Engineer: The target is a GNAT family N-acetyltransferase from Vibrionales: MLKIKIDLHKEEISWVTEIRQLNSDILHRHILPKLQHHSYLIDFEFNERESIGTIVSGNGNTLGHFTLL

The starting nanobody is: DVQLVESGGGLVQPGGSLRLSCAASGFTFSSYYMGWFRQAPGKEREFIGAINRDGSTTYYAVSEKGRFTISRDNSKNTLYLQMNSLRPEDTAVYYCAAKSHPFSLINPEKYLYWGQGTLVTVSS

Structure prediction before any mutation:
């Protein structure tokens, strides 16, 4: 089990959750239900060296961050 | 070597449907995320959607919500795009693409393998 911290900027929430794998599928399932906008296309970028990721919209705006703990 | 070959494009009337296929060879298809992109004349390549390795999760551009369905059959090494309620604005060359990395699904620069494309024309 991996622990991640997720921060959503517009929603102003942060939480820690446990996941089996770090990938777009699992992140999507944990993050999409907490976003304020419906049908939001989101993507994830991950810096493996820093263990920090960015949550981005389909048009490239930063929606939040996640960190592998 | 690696090949992705799209097929099923053609001329269709507005409101019609098409099913595109993308036959994959030369790599372990089930280990890759697959994406569909399109490019209209004079425009940049546009993300349509993506599907994870086992097909359990699909991702769609907001503009395509409800009209397009992505699926895959890993036993046949084939990716599909079902397009319904087609509009003239859907006229483009449609490309399939593959990547192994589980992030950056929308960005075409992150896809390693590309098909040659299949032309879809939606016209009265």
């Amino acid at each position: 089990m991996l622990k991640i911290k997720i921060d959503l900027h517009k929603e102003e929430i942060s939480w820690v959750t446990e996941i089996r794998q770090l990938n777009s599928d699992i992140l999507h399932r944990h993050i999409l239900p907490k976003l304020q906008h419906h049908s939001y296309l989101i993507d994830f970028e991950f810096n493996e060296r820093e263990s920090i990721g960015t949550i981005v919209s389909g048009n490239g705006n930063t929606l939040g961050h996640f960190t592998l703990l | 070597d690696v090949q992705l070959v799209e097929s099923g494009g053609g001329l269709v009337q507005p409101g019609g449907s098409l099913r595109l296929s993308c036959a994959a060879s030369g790599f372990t298809f089930s280990s890759y995320y697959m994406g569909w992109f399109r490019q209209a004349p004079g425009k940049e390549r546009e993300f349509i959607g993506a599907i994870n390795r086992d097909g359990s999760t699909t991702y769609y551009a907001v503009s395509e919500k409800g009209r397009f369905t992505i699926s895959r059959d890993n036993s046949k090494n084939t990716l599909y795009l079902q397009m319904n309620s087609l509009r003239p604005e859907d006229t483009a060359v449609y490309y399939c693409a593959a990547k192994s990395h589980p992030f950056s699904l929308i960005n075409p620069e992150k896809y390693l393998y590309w098909g040659q494309g299949t032309l879809v024309t939606v016209s009265s």

Analyst: All the structures and binding effects discussed here are computed predictions, not laboratory measurements.

Engineer: Numbering straight along each chain, the first mutant pairs N52D in the binder's CDR2 with K99A in CDR3. How does it do?

Analyst: Predicted affinity decreases sharply. N52 hydrogen-bonds to the target's D25, K99 has no lasting contact, and the mutant cannot be placed reliably. An aspartate at 52 would plausibly repel D25, though the effects of the two edits cannot be separated.

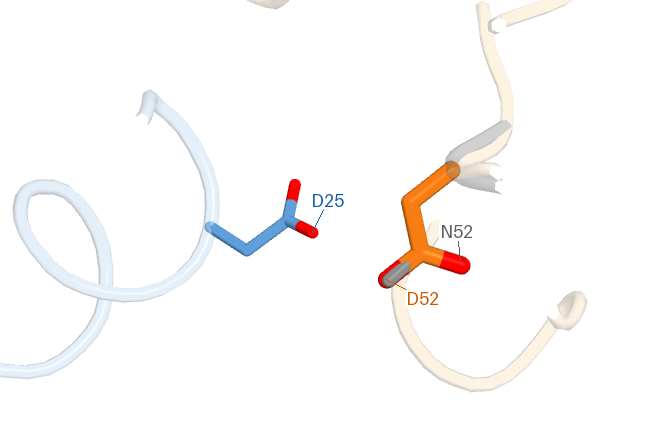
N52D laid onto the earlier design's pose beside target D25, with the old side chain gray, the new one orange and the target blue. Throughout, dashed lines are the polar contacts of just the one model drawn; the description keeps to bonds found in a majority of the models.

Engineer: What about L105Y in CDR3?

Analyst: It is a far poorer predicted binder. L105 rests against the target's S24 while its backbone hydrogen-bonds to target D43. With tyrosine, no convincing complex emerges, suggesting that the ring fits badly in leucine's space.

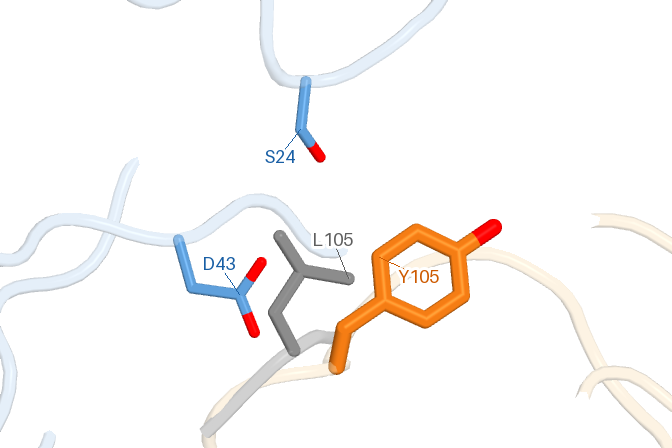
L105Y with target residues S24 and D43.

Engineer: And Y59L in CDR2?

Analyst: The predicted effect is strongly negative. Y59 hydrogen-bonds to both the side chain and backbone of target D25 and lies against target H28. Leucine's side chain cannot make those bonds, which may be why the binder's placement becomes uncertain.

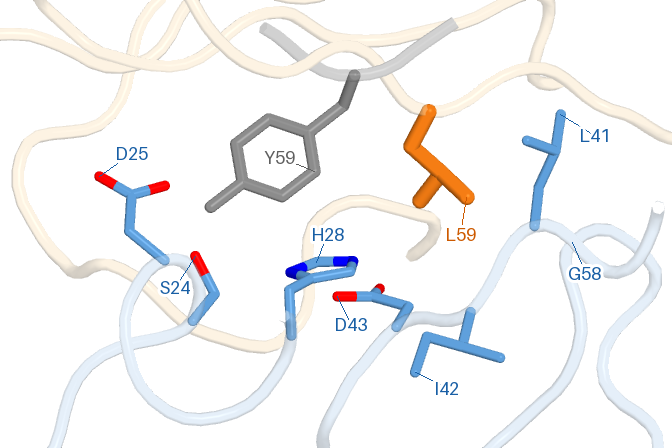
Y59L among target residues including D25, H28 and L41.

Engineer: What does N107R do in CDR3?

Analyst: Predicted affinity increases, and this mutant becomes the baseline. Asparagine only grazes the target's D43, whereas arginine forms a salt bridge with target E45. Its length and positive charge seem well matched to that acidic strand.

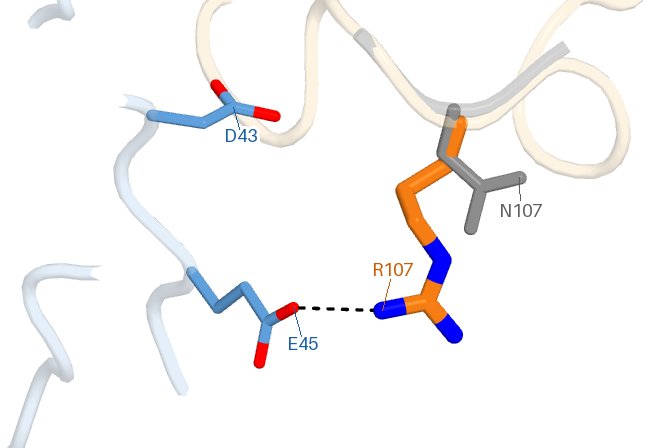
N107R with target residues D43 and E45.

Engineer: How does T57I in CDR2 compare?

Analyst: Predicted affinity is essentially unchanged, so the baseline keeps threonine. T57 brushes the target's D25 and R29, and isoleucine settles more closely against D25. A nonpolar contact with a charged residue may simply be worth little.

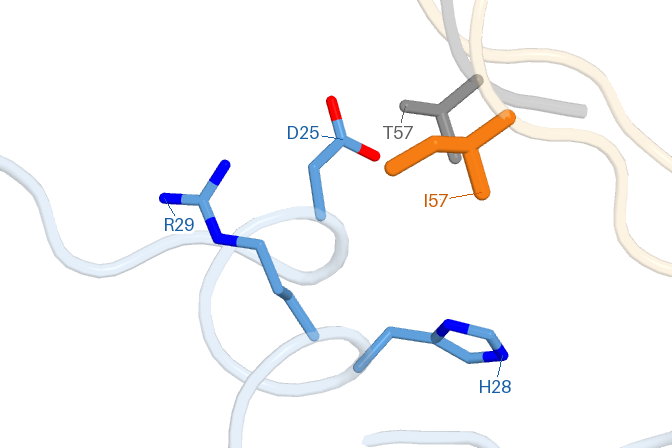
T57I near target residues D25, H28 and R29.

Engineer: What happens with F103D in CDR3?

Analyst: It is expected to be a much weaker binder. F103 nestles among the target's L22, N23, L27, F44 and F46, a largely hydrophobic patch. Aspartate removes the ring and brings a charge that is probably costly to bury, and the mutant has no dependable bound position.

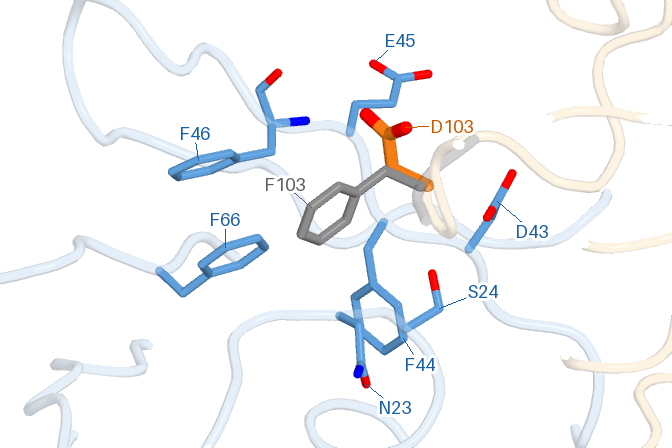
F103D laid onto the earlier design's pose, with target residues including N23, F44 and F46.

Engineer: Suppose L105F and I106L go into CDR3 together?

Analyst: That mutant is far inferior by the score. In the baseline, L105 touches target S24, I106 touches target L41 and D43, and both backbones hydrogen-bond to D43. The mutant's docking is uncertain. Reshaping these side chains may disturb those bonds, but this pair alone cannot show which edit is responsible.

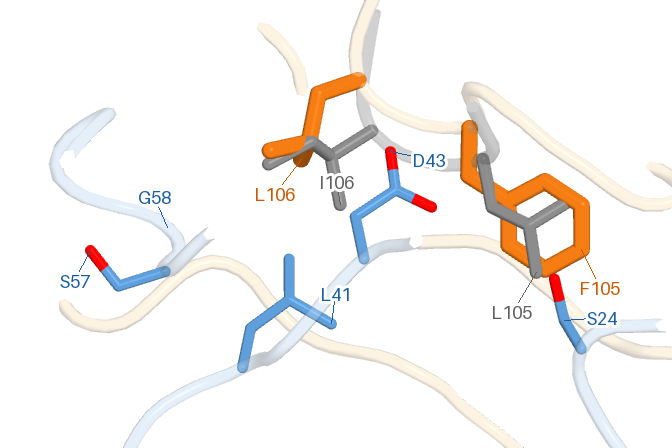
L105F and I106L with target residues including S24, L41 and D43.

Engineer: How about F103T?

Analyst: Predicted affinity decreases steeply, and no trustworthy complex forms. Threonine is uncharged but too small to cover the patch around the target's F44 and F46. Taken with F103D, this suggests that losing the large hydrophobic ring is damaging even without an added charge.

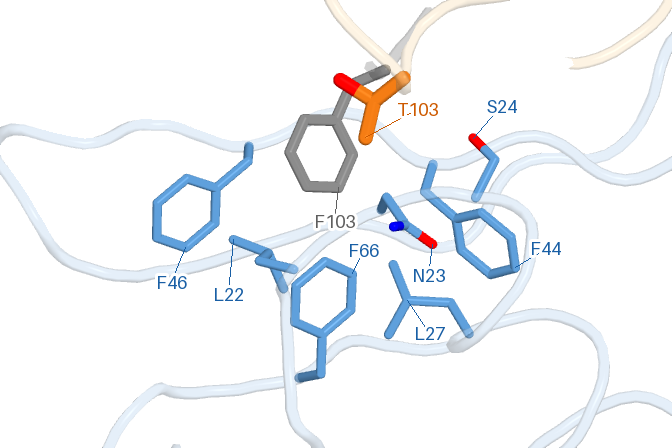
F103T with target residues including L22, L27, F44 and F46.

Engineer: What is the result for R107G?

Analyst: It is a poorer predicted binder, so arginine stays. The salt bridge to target E45 disappears, and glycine makes no consistent contact in its place. That supports the charge pair as the source of arginine's advantage.

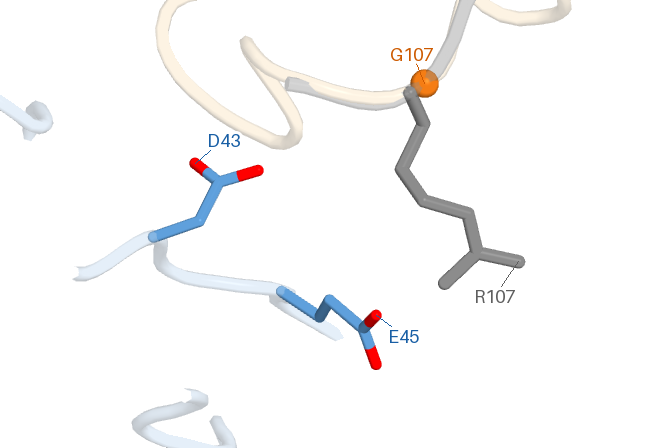
R107G beside target residues D43 and E45.

Engineer: Back in CDR2, what does Y59T give?

Analyst: A large decrease in predicted affinity. Threonine loses tyrosine's hydrogen bonds to target D25 and only skims target H28 and L41. A hydroxyl alone is apparently insufficient without the long ring that carries it to D25.

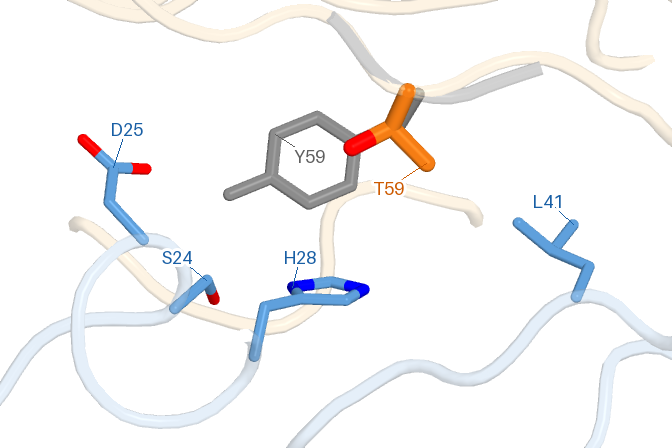
Y59T with target residues S24, D25, H28 and L41.

Engineer: And S104V in CDR3?

Analyst: The predicted effect is heavily negative. S104 makes a backbone-to-backbone hydrogen bond with F44 on a target strand, and with valine the binding arrangement is unresolved. Valine has the same backbone groups, so its branched side chain may crowd the site or alter the loop's shape.

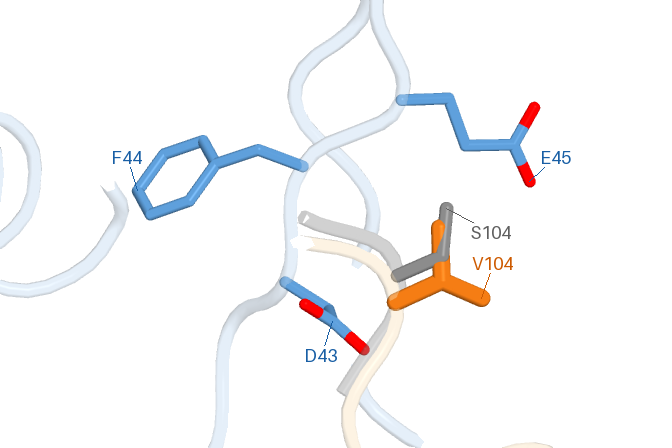
S104V alongside target residues D43, F44 and E45.

Engineer: Where does H101N, also in CDR3, come out?

Analyst: It is superior by the score and joins N107R in the baseline. H101 hydrogen-bonds to the target's E48, while asparagine has no persistent contact. The contacts do not explain this gain.

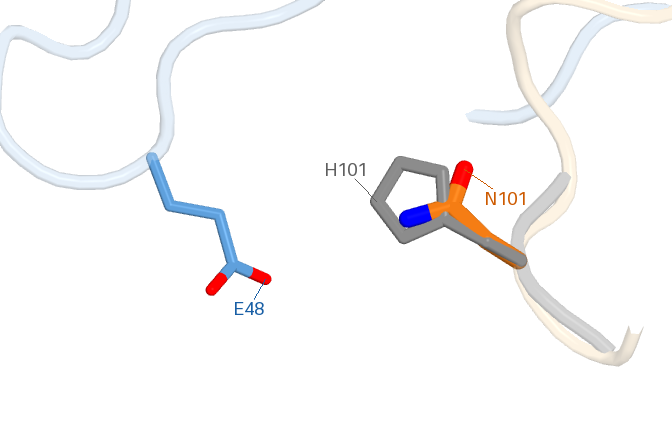
H101N with target residue E48.

Engineer: Farther along that loop, what about K110E?

Analyst: Expect a far weaker binder. K110 has no regular partner on the target, yet the mutant cannot be positioned with confidence. Glutamate might perturb CDR3 or distract the binder's R107, but no contact demonstrates that.

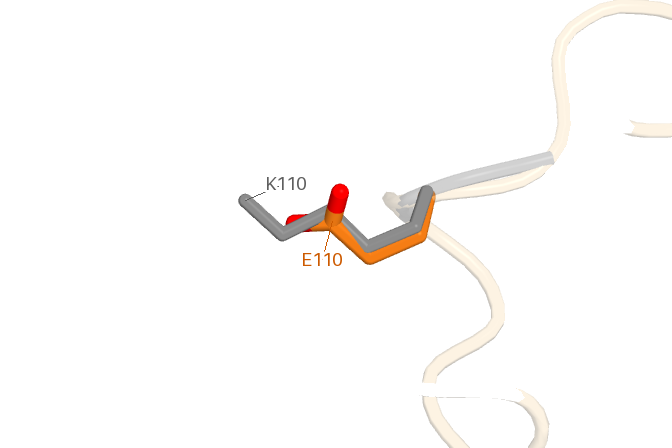
K110E laid onto the earlier design's pose, with no target residue close enough to draw.

Engineer: How does L105H fare?

Analyst: It is markedly inferior by the score. Histidine keeps leucine's contacts, adds a hydrogen bond to target S24 and presses against target D43. The binder's Y59 also gains a hydrogen bond to S24, and its R107 packs against target E45. Those additions do not account for the loss. Every mutant with a ring at 105 does badly, however, which suggests a problem of shape.

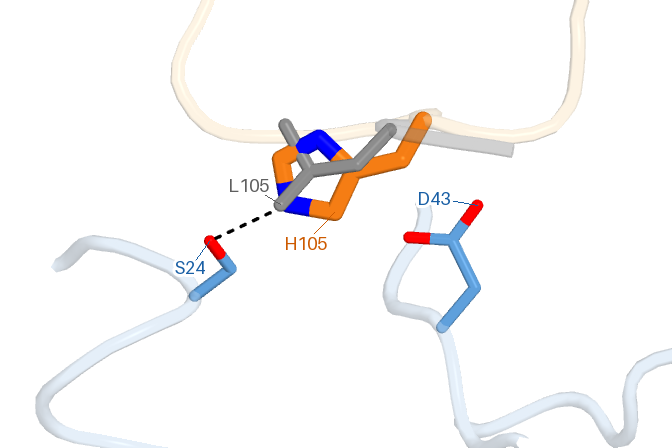
L105H beside target residues S24 and D43.

Engineer: What comes of combining R53T in CDR2 with L112D in CDR3?

Analyst: This is expected to be a stronger binder, and both edits enter the baseline. Neither position holds a steady target contact before or after, so the contacts leave the gain unexplained, and neither edit can be credited alone.

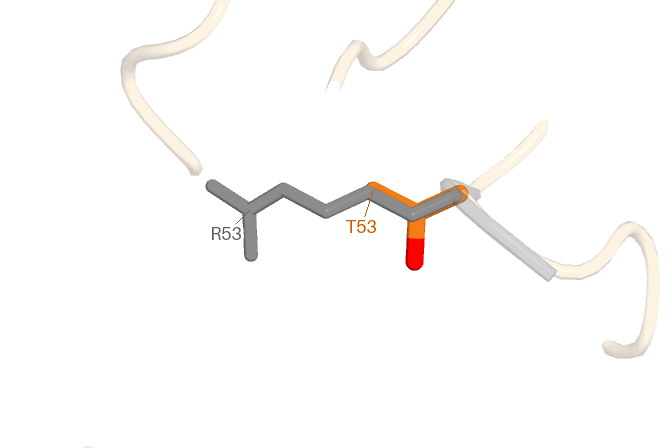
R53T, with no target residue near enough to show.

Engineer: What does I106L do by itself?

Analyst: The predicted effect is neutral, and isoleucine stays. Leucine preserves the packing against target L41 and D43 and the backbone bond to D43. Although the baseline has since changed, this points to L105F as the likelier cause of the earlier pair's loss.

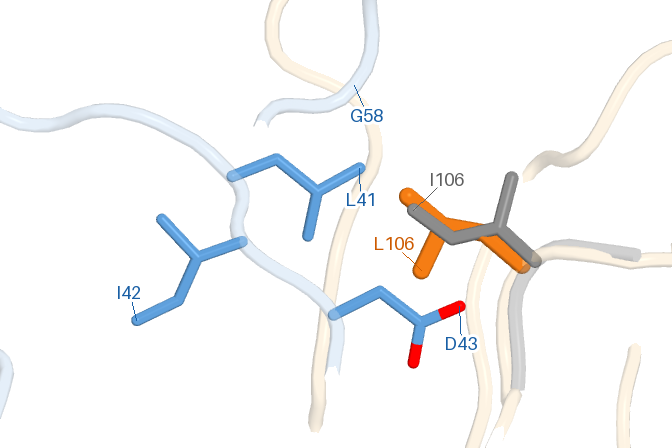
I106L with target residues L41, I42, D43 and G58.

Engineer: And I106T?

Analyst: It is about level with the baseline by the score, so it is not carried forward. Threonine retains isoleucine's contacts and adds a hydrogen bond to target D43. That bond may only repay the cost of taking a hydroxyl out of water.

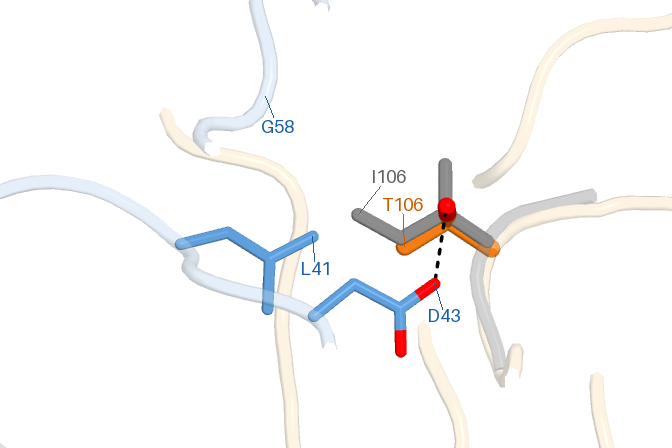
I106T with target residues L41, D43 and G58.

Engineer: Which design ranks highest overall?

Analyst: The one carrying R53T, H101N, N107R and L112D, a far better predicted binder than the start, with a confidently modelled interface: DVQLVESGGGLVQPGGSLRLSCAASGFTFSSYYMGWFRQAPGKEREFIGAINTDGSTTYYAVSEKGRFTISRDNSKNTLYLQMNSLRPEDTAVYYCAAKSNPFSLIRPEKYDYWGQGTLVTVSS

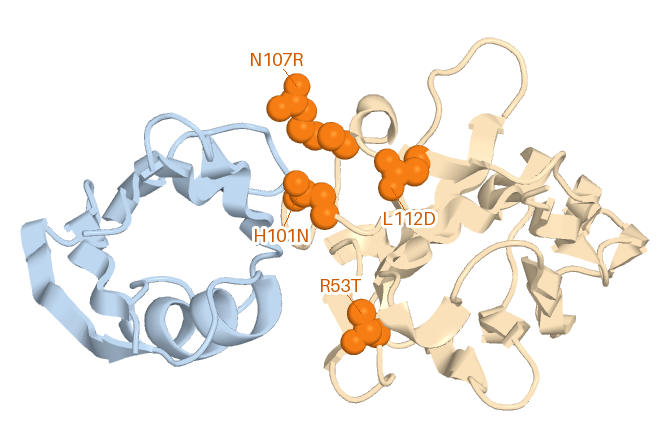
The whole final complex, with the target pale blue, the binder pale orange and side chains that differ from the start as orange spheres.

Engineer: So what does this target want from a binder?

Analyst: The predictions favor hydrogen-bond donors around the target's helical D25, supplied by the binder's Y33, N52 and Y59, with tyrosine's reach apparently important at 59. In CDR3 they favor a large hydrophobic ring at 103, a small serine at 104, leucine at 105 and arginine at 107 to pair with target E45. Backbone hydrogen bonds from binder positions 102 and 104 to 106 fasten that loop to the target's S24, F44 and D43, while framework F47 lies against target L41.

Binder position 106 accepts isoleucine, leucine or threonine, and 57 accepts threonine or isoleucine. The predictions disfavor shorter side chains at 59 or 103, valine at 104, rings at 105, glutamate at 110, and N52D combined with K99A. Extra contacts alone do not guarantee higher predicted affinity, and residues with no steady target contact can move it either way.